Client: What is the target, and how does the starting design sit on it?

Consultant: It is a bacterial Pleckstrin homology domain-containing protein from a Vulcanimicrobiota bacterium, facing a 91-residue helical minibinder.

Target: MADIVIKDDQLDVKISLVDKLLGFHGSFHIPLAHVTNAFVSSFEDLELQYKLEGENFGFYKSVGVFANPEGLIFVDASGAGDVLVIETRGERFPRIAVQLPSDQDVNAVAHAITQRIPDSGPVE

Starting binder: DYYFFFHFFYFIYENNDPELLKVMVKSAEDLYEDIKELDDPEMEELARKLLDILKDVEKKLNKNKLTKKELESYMKDFEETFEKLKEKVLA

Modelled complex:
């Protein structure tokens, strides 16, 4: 699972130390100017085909870099359920898909991110 | 026990795809930078070793000088180092 922190000009995707090892990647620090969208999806809809790096703990935990027909995606998810998808431009990962802690409203977080994207008006 | 890295290295080697290895090297750099912030010299050394192994593999792959035997040796060193780092983190 990951924590989302929306700063003035940056979006942080904070990965736990354990998940950094499992996914073989540090936390993300993405300029908001490079964030193009944020929305709620499901793990199944990610259509993950190949895991490119990180360890796999079977089908109930997916942390690391994956590929699907649309390109590279970083995933930090435990089992089925809602995932936050962050889309980017000019970043190594066009998509980052993470589950949030159960005490957070994933729909509210996705909405808050879209409200903070520079050069985008209000969500239309 | 499932060792995804082992299959990943073979996939890159069989396909001669240094661009995918660059993704992993950058991921290791990001991980190393985050681990440096934890102020633990042992974890820092282990993360640096992981990064150095990947960079050496990348250099040899780019020059078409990586043999299967060398790859297996790098992968063994990588797995051993990664397991030590996991033990430190989980302790």
């Amino acid at each position: 699972m990951a924590d989302i922190v929306i700063k003035d000009d940056q979006l942080d995707v904070k990965i736990s130390l354990v998940d950094k090892l499992l996914g073989f990647h540090g936390s993300f620090h993405i300029p908001l100017a490079h964030v193009t969208n944020a929305f709620v999806s499901s793990f199944e809809d990610l259509e993950l085909q190949y895991k490119l790096e990180g360890e796999n703990f079977g089908f109930y935990k997916s942390v690391g870099v994956f590929a699907n027909p649309e390109g590279l995606i970083f995933v930090d998810a435990s089992g089925a359920g809602d995932v936050l998808v962050i889309e980017t431009r000019g970043e190594r990962f066009p998509r980052i898909a993470v589950q949030l802690p159960s005490d957070q409203d994933v729909n509210a977080v996705a909405h808050a991110i879209t409200q903070r994207i520079p050069d985008s008006g209000p969500v239309e | 026990d499932y060792y995804f890295f082992f299959h990943f290295f073979y996939f890159i080697y069989e396909n001669n795809d240094p661009e995918l290895l660059k993704v992993m090297v950058k991921s290791a750099e990001d991980l190393y930078e985050d681990i440096k912030e934890l102020d633990d010299p042992e974890m820092e050394e282990l993360a640096r070793k992981l990064l150095d192994i990947l960079k050496d593999v990348e250099k040899k792959l780019n020059k078409n000088k990586l043999t299967k035997k060398e790859l297996e040796s790098y992968m063994k060193d990588f797995e051993e180092t990664f397991e030590k780092l996991k033990e430190k983190v989980l302790a």

Binder helices 2 and 4 cover the target's L17, V18, L21 and F24, while helix 1 lies against its strand around L52. Salt bridges join binder D30, D34 and K86 to target R92, K20 and E55, respectively. All structures here, and all judgments of whether binding rises, falls or holds, are computed rather than measured.

Client: With Y to P at position 2 and F to Y at position 82, how does binding compare with the start?

Consultant: It is predicted to be better, so this variant becomes the parent. Binder Y82 still packs on target L21 and adds hydrogen bonds to that residue's backbone and to E55. Position 2 gives up only a glancing contact. The new hydroxyl plausibly helps, though neither mutation appears alone.

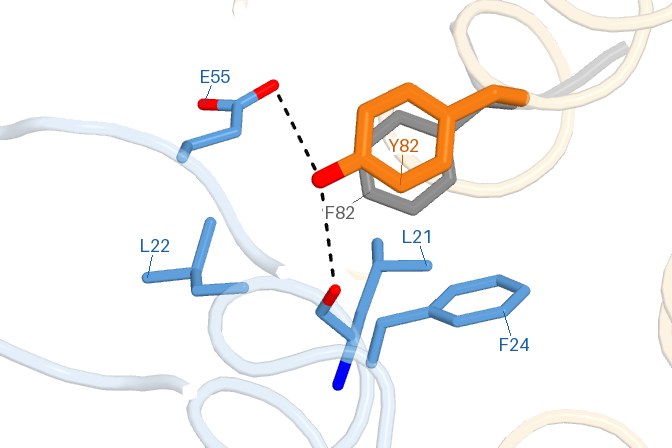
F to Y at position 82 near target L21, F24 and E55, with the old side chain gray, the new one orange and target residues blue. Only one of the repeated predictions is pictured each time, with dashes for its possible hydrogen bonds; the text follows the consensus of the predictions, so the two can differ.

Client: Gain, loss or no change from H to P at position 7 and E to M at position 19?

Consultant: A predicted loss. Neither position touches the target steadily before or after, but binder V23 loses its backbone hydrogen bond to target R92. Proline may disturb helix 1.

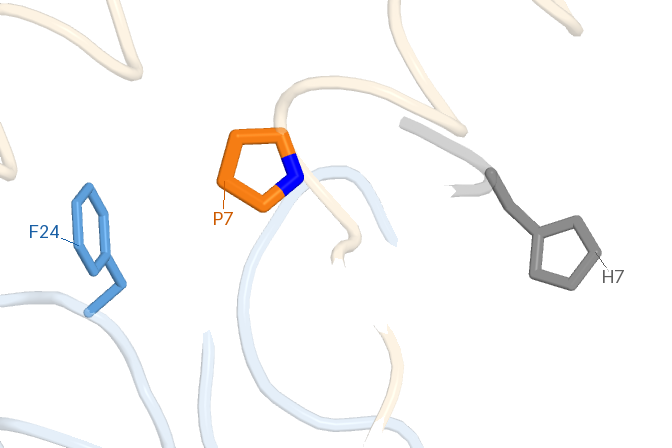
H to P at position 7 with target F24, the old binder laid onto the new pose.

Client: Do M to A at position 24 and L to I at position 31 improve affinity?

Consultant: Yes, predicted affinity rises greatly, and both join the parent. Binder A24 gives up methionine's contacts with target E53 and only grazes F24, while I31 adds target L21 to its packing on K20 and F24. The pose shifts, and binder H7 now packs against and hydrogen-bonds to target Y50. Less bulk and a different branching may together let the binder settle more closely.

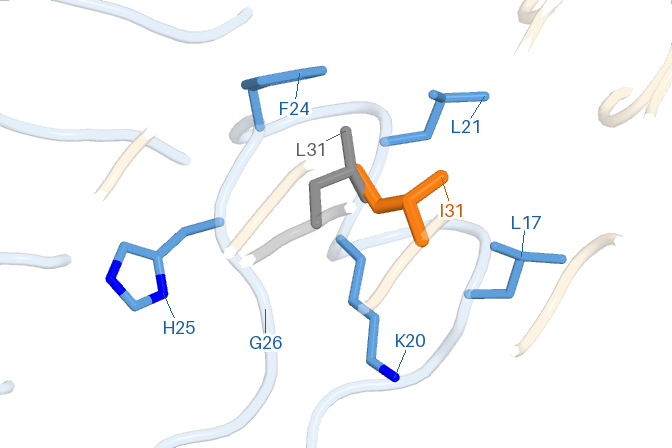
L to I at position 31 beside target K20, L21 and F24.

Client: How does I to Y at position 31, with L to Q at position 90, compare with the parent?

Consultant: Predicted binding is far worse, with no reliable pose. Tyrosine may be too large for the space beside target L21 and F24, and glutamine replaces a hydrophobic partner of target V18.

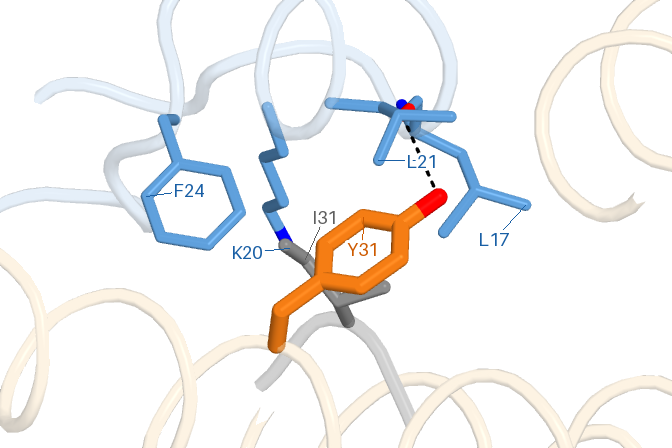
I to Y at position 31 with target K20, L21 and F24.

Client: Gain, loss or no change from D to N at position 1 and F to M at position 6?

Consultant: Essentially no predicted change, so the parent stays. Binder D1 merely brushes target N56, and neither F6 nor the replacements make lasting contact.

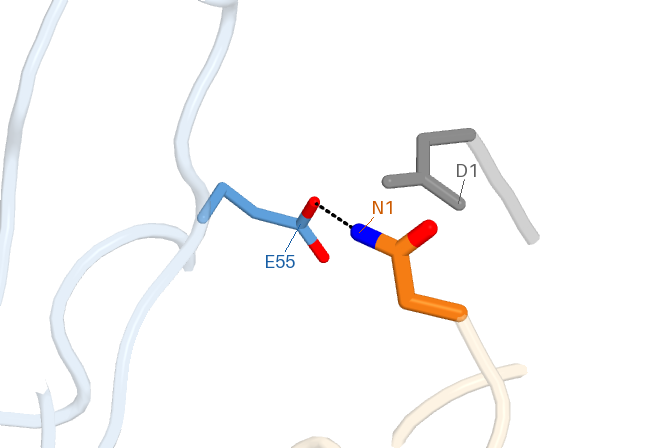
D to N at position 1 with target E55, the old binder laid onto the new pose.

Client: Does affinity improve with D to E at position 30 and I to F at position 31?

Consultant: No, predicted affinity drops sharply. Binder E30 trades aspartate's links to target K20 and the S27 backbone for H25 and R92. F31 keeps isoleucine's partners and adds target H25, but the pose shifts, and helix 1 loses its hydrogen bonds to target Y50 and L52. The larger side chains may push the binder out of position.

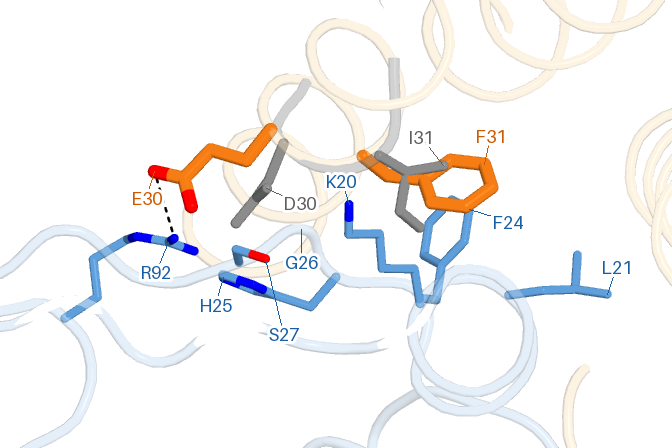
I to F at position 31 and D to E at position 30 with target K20, F24, H25 and R92, the old binder laid onto the new pose.

Client: How does binding compare after F to E at position 11 and K to E at position 86?

Consultant: It is modelled as worse. Binder position 11 stops packing on target L52, and position 86 turns a salt bridge with target E55 into a meeting of like charges. Either could hurt.

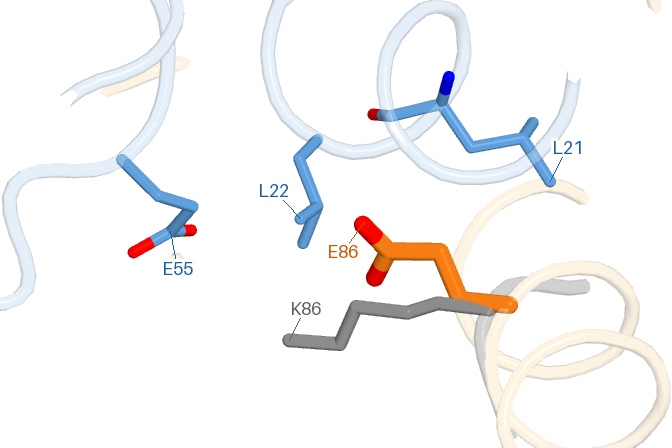
K to E at position 86 near target L21 and E55.

Client: Gain, loss or no change from F to L at position 8, E to M at position 19 and I to V at position 35?

Consultant: A computed loss. Binder L8 packs on target F24, abandoning phenylalanine's packing on L52 and E53 and its backbone hydrogen bond with L52. Binder M19 picks up target E91 and R92, and V35 keeps target L17. A looser hold on the strand is the likeliest cause.

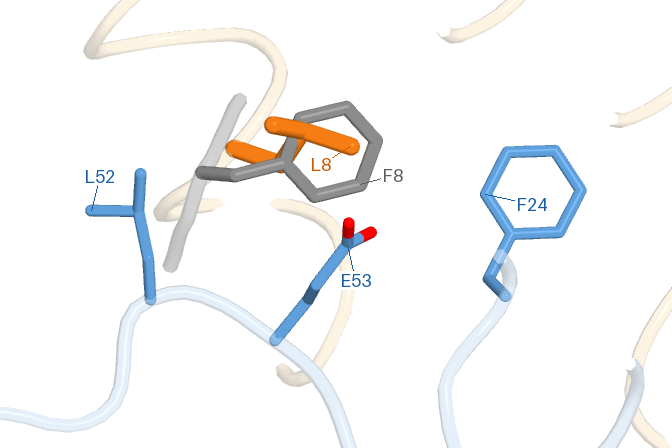
F to L at position 8 with target F24, L52 and E53.

Client: Do L to K at position 20 and L to F at position 90 raise affinity?

Consultant: No, it is predicted to fall. Binder K20 exchanges packing on target L72 for a salt bridge with E53, but sits near the positive R92. Binder F90 reaches target L21 and L22 as well as V18, yet H7 loses target Y50. The added contacts apparently do not repay the losses.

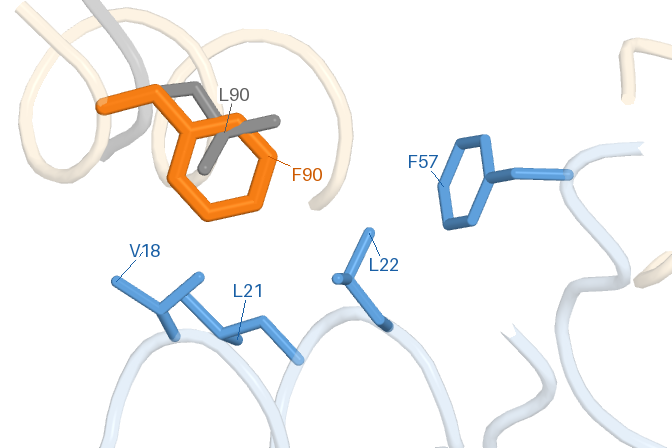
L to F at position 90 with target V18, L21 and L22.

Client: How does H to M at position 7, with I to Q at position 31, compare?

Consultant: Predicted binding is much worse, and the placement becomes uncertain. Methionine cannot reproduce histidine's hydrogen bond to target Y50, and glutamine brings a polar group to the greasy patch at target L21 and F24. Both are plausible causes.

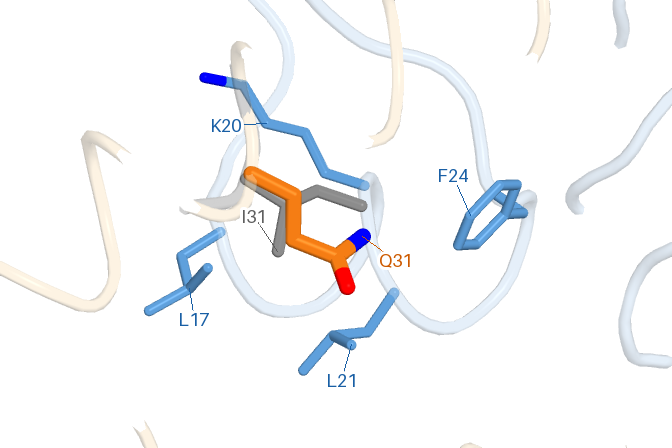
I to Q at position 31 with target K20, L21 and F24.

Client: Gain, loss or no change from F to Y at position 4, L to G at position 20 and L to F at position 85?

Consultant: A modelled loss. Binder Y4 adds target K51 and F85 keeps target L21, but G20 has no side chain to cover target L72. Binder H7 and F8 also stop packing on target L52. Both replacements at position 20 lose L72, suggesting that leucine is useful there.

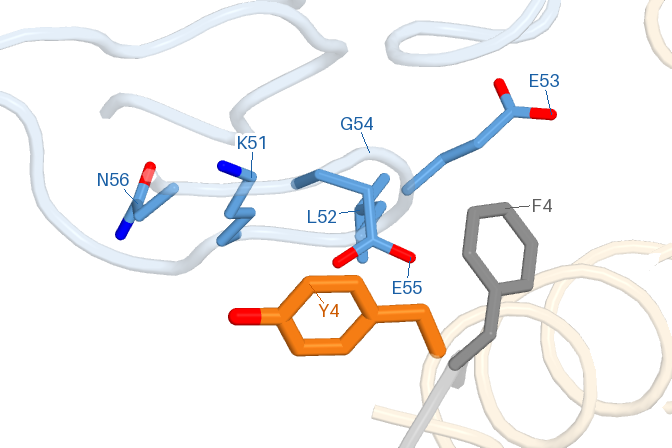
F to Y at position 4 with target K51, G54 and E55, the old binder laid onto the new pose.

Client: Does affinity improve with I to P at position 35 and L to I at position 54?

Consultant: No, predicted affinity falls steeply, and no dependable pose emerges. In the parent, these positions pack on target L17 and F24, respectively. Proline probably disrupts helix 2, which leaves the effect of I54 unclear.

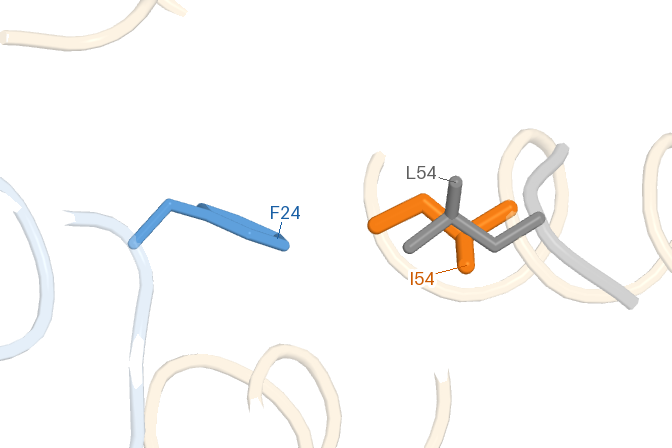
L to I at position 54 with target F24, the variant laid onto the parent's pose.

Client: How does binding compare after F to Y at position 5 and D to N at position 30?

Consultant: It is expected to be worse. Binder N30 keeps the hydrogen bond to the target's S27 backbone, but the salt bridge with target K20 becomes a neutral hydrogen bond. Position 5 stays marginal, while binder F8 loses its packing on target L52. Together with the glutamate variant, this suggests that position 30 suits a short acidic side chain.

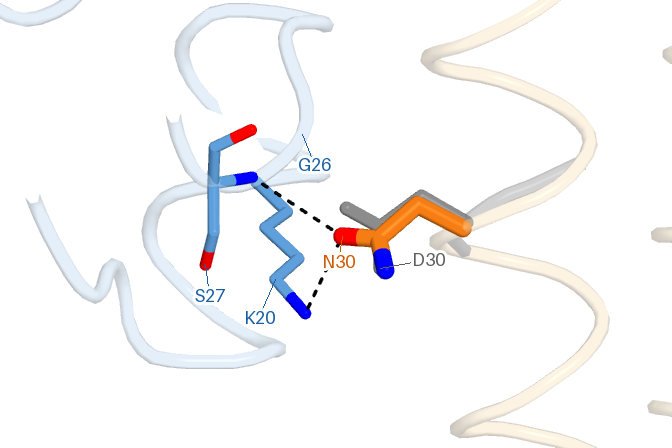
D to N at position 30 with target K20, G26 and S27.

Client: Gain, loss or no change from D to E at position 77, F to M at position 78 and E to K at position 87?

Consultant: A predicted gain, and all three enter the parent. None of the new residues touches the target steadily, and position 78 gives up target F24. Binder F4 now packs on F24 instead, and F11 reaches target L72. The benefit may be indirect; the mutated residues' own contacts don't explain it.

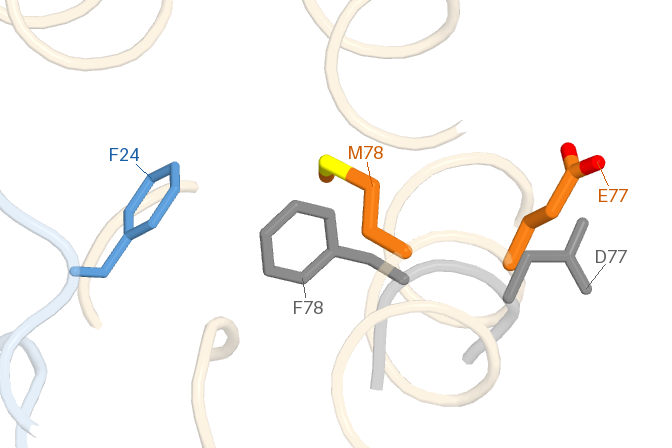
F to M at position 78 and D to E at position 77 with target F24.

Client: Do F to P at position 8, I to L at position 31 and L to N at position 90 improve affinity?

Consultant: No, computed affinity drops greatly. Binder P8, which lacks a backbone NH, loses the hydrogen bond with target L52, and N90 leaves target V18. L31 keeps the same partners, but the pose shifts and binder F4 loses target F24, G54 and E55. Both ends of the interface seem to loosen.

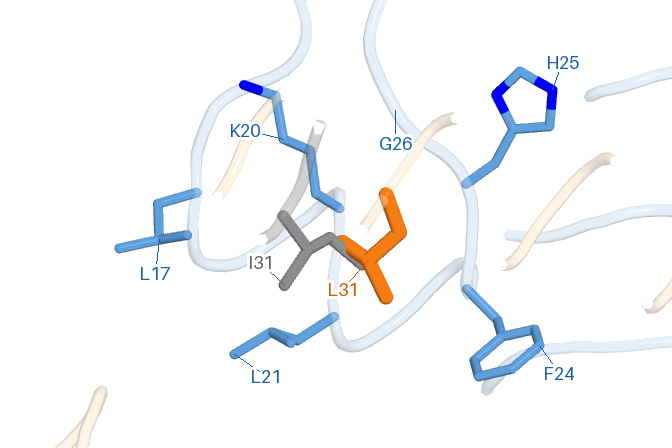
I to L at position 31 with target K20, L21, F24 and H25.

Client: How does binding compare after A to G at position 24, I to L at position 31 and D to S at position 34?

Consultant: It is predicted to be far worse. Binder G24 hardly reaches target F24, which alanine packs on in this parent. S34 loses target L17 and keeps only a hydrogen bond in place of the salt bridge with K20. Binder F11 and L20 both leave target L72. L31 again keeps its partners, so its share is unclear.

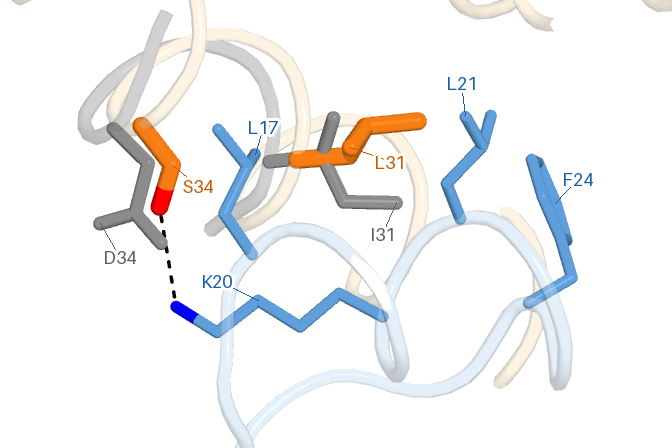
I to L at position 31 and D to S at position 34 with target L17, K20 and F24.

Client: Which design comes out best overall?

Consultant: The current parent, which has a confidently modelled interface and is predicted to bind far better than the start. It carries P2, A24, I31, E77, M78, Y82 and K87.

Final binder: DPYFFFHFFYFIYENNDPELLKVAVKSAEDIYEDIKELDDPEMEELARKLLDILKDVEKKLNKNKLTKKELESYMKEMEETYEKLKKKVLA

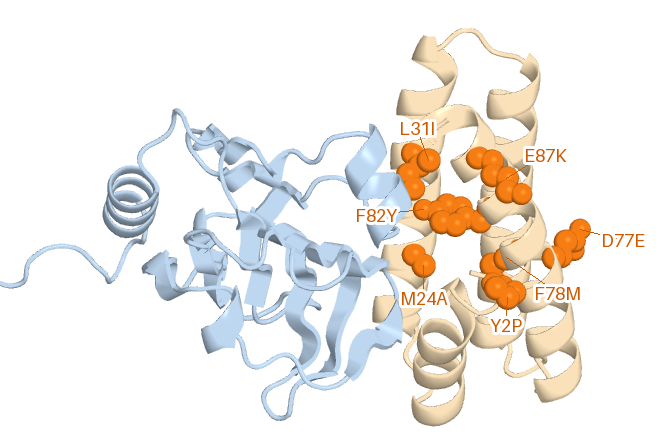
The whole final complex, with the target pale blue, the binder pale orange and side chains that differ from the start as orange spheres.

Client: What does this target want from a binder?

Consultant: The predictions favor a close hydrophobic fit around target L21 and F24, with a small alanine at binder position 24, isoleucine at 31 and a tyrosine at 82 that hydrogen-bonds to the L21 backbone. On helix 1, they favor F4 against target F24, H7 against Y50, and F8 and F11 against L52. Leucines at binder positions 20 and 90 cover target L72 and V18. Aspartates at 30 and 34 pair with target K20, and lysine at 86 with target E55.

They disfavor aromatic or polar residues at binder position 31, proline or glycine within the contacting helices, and an acid facing target E55. Since every variant combines mutations, each of these preferences is an inference.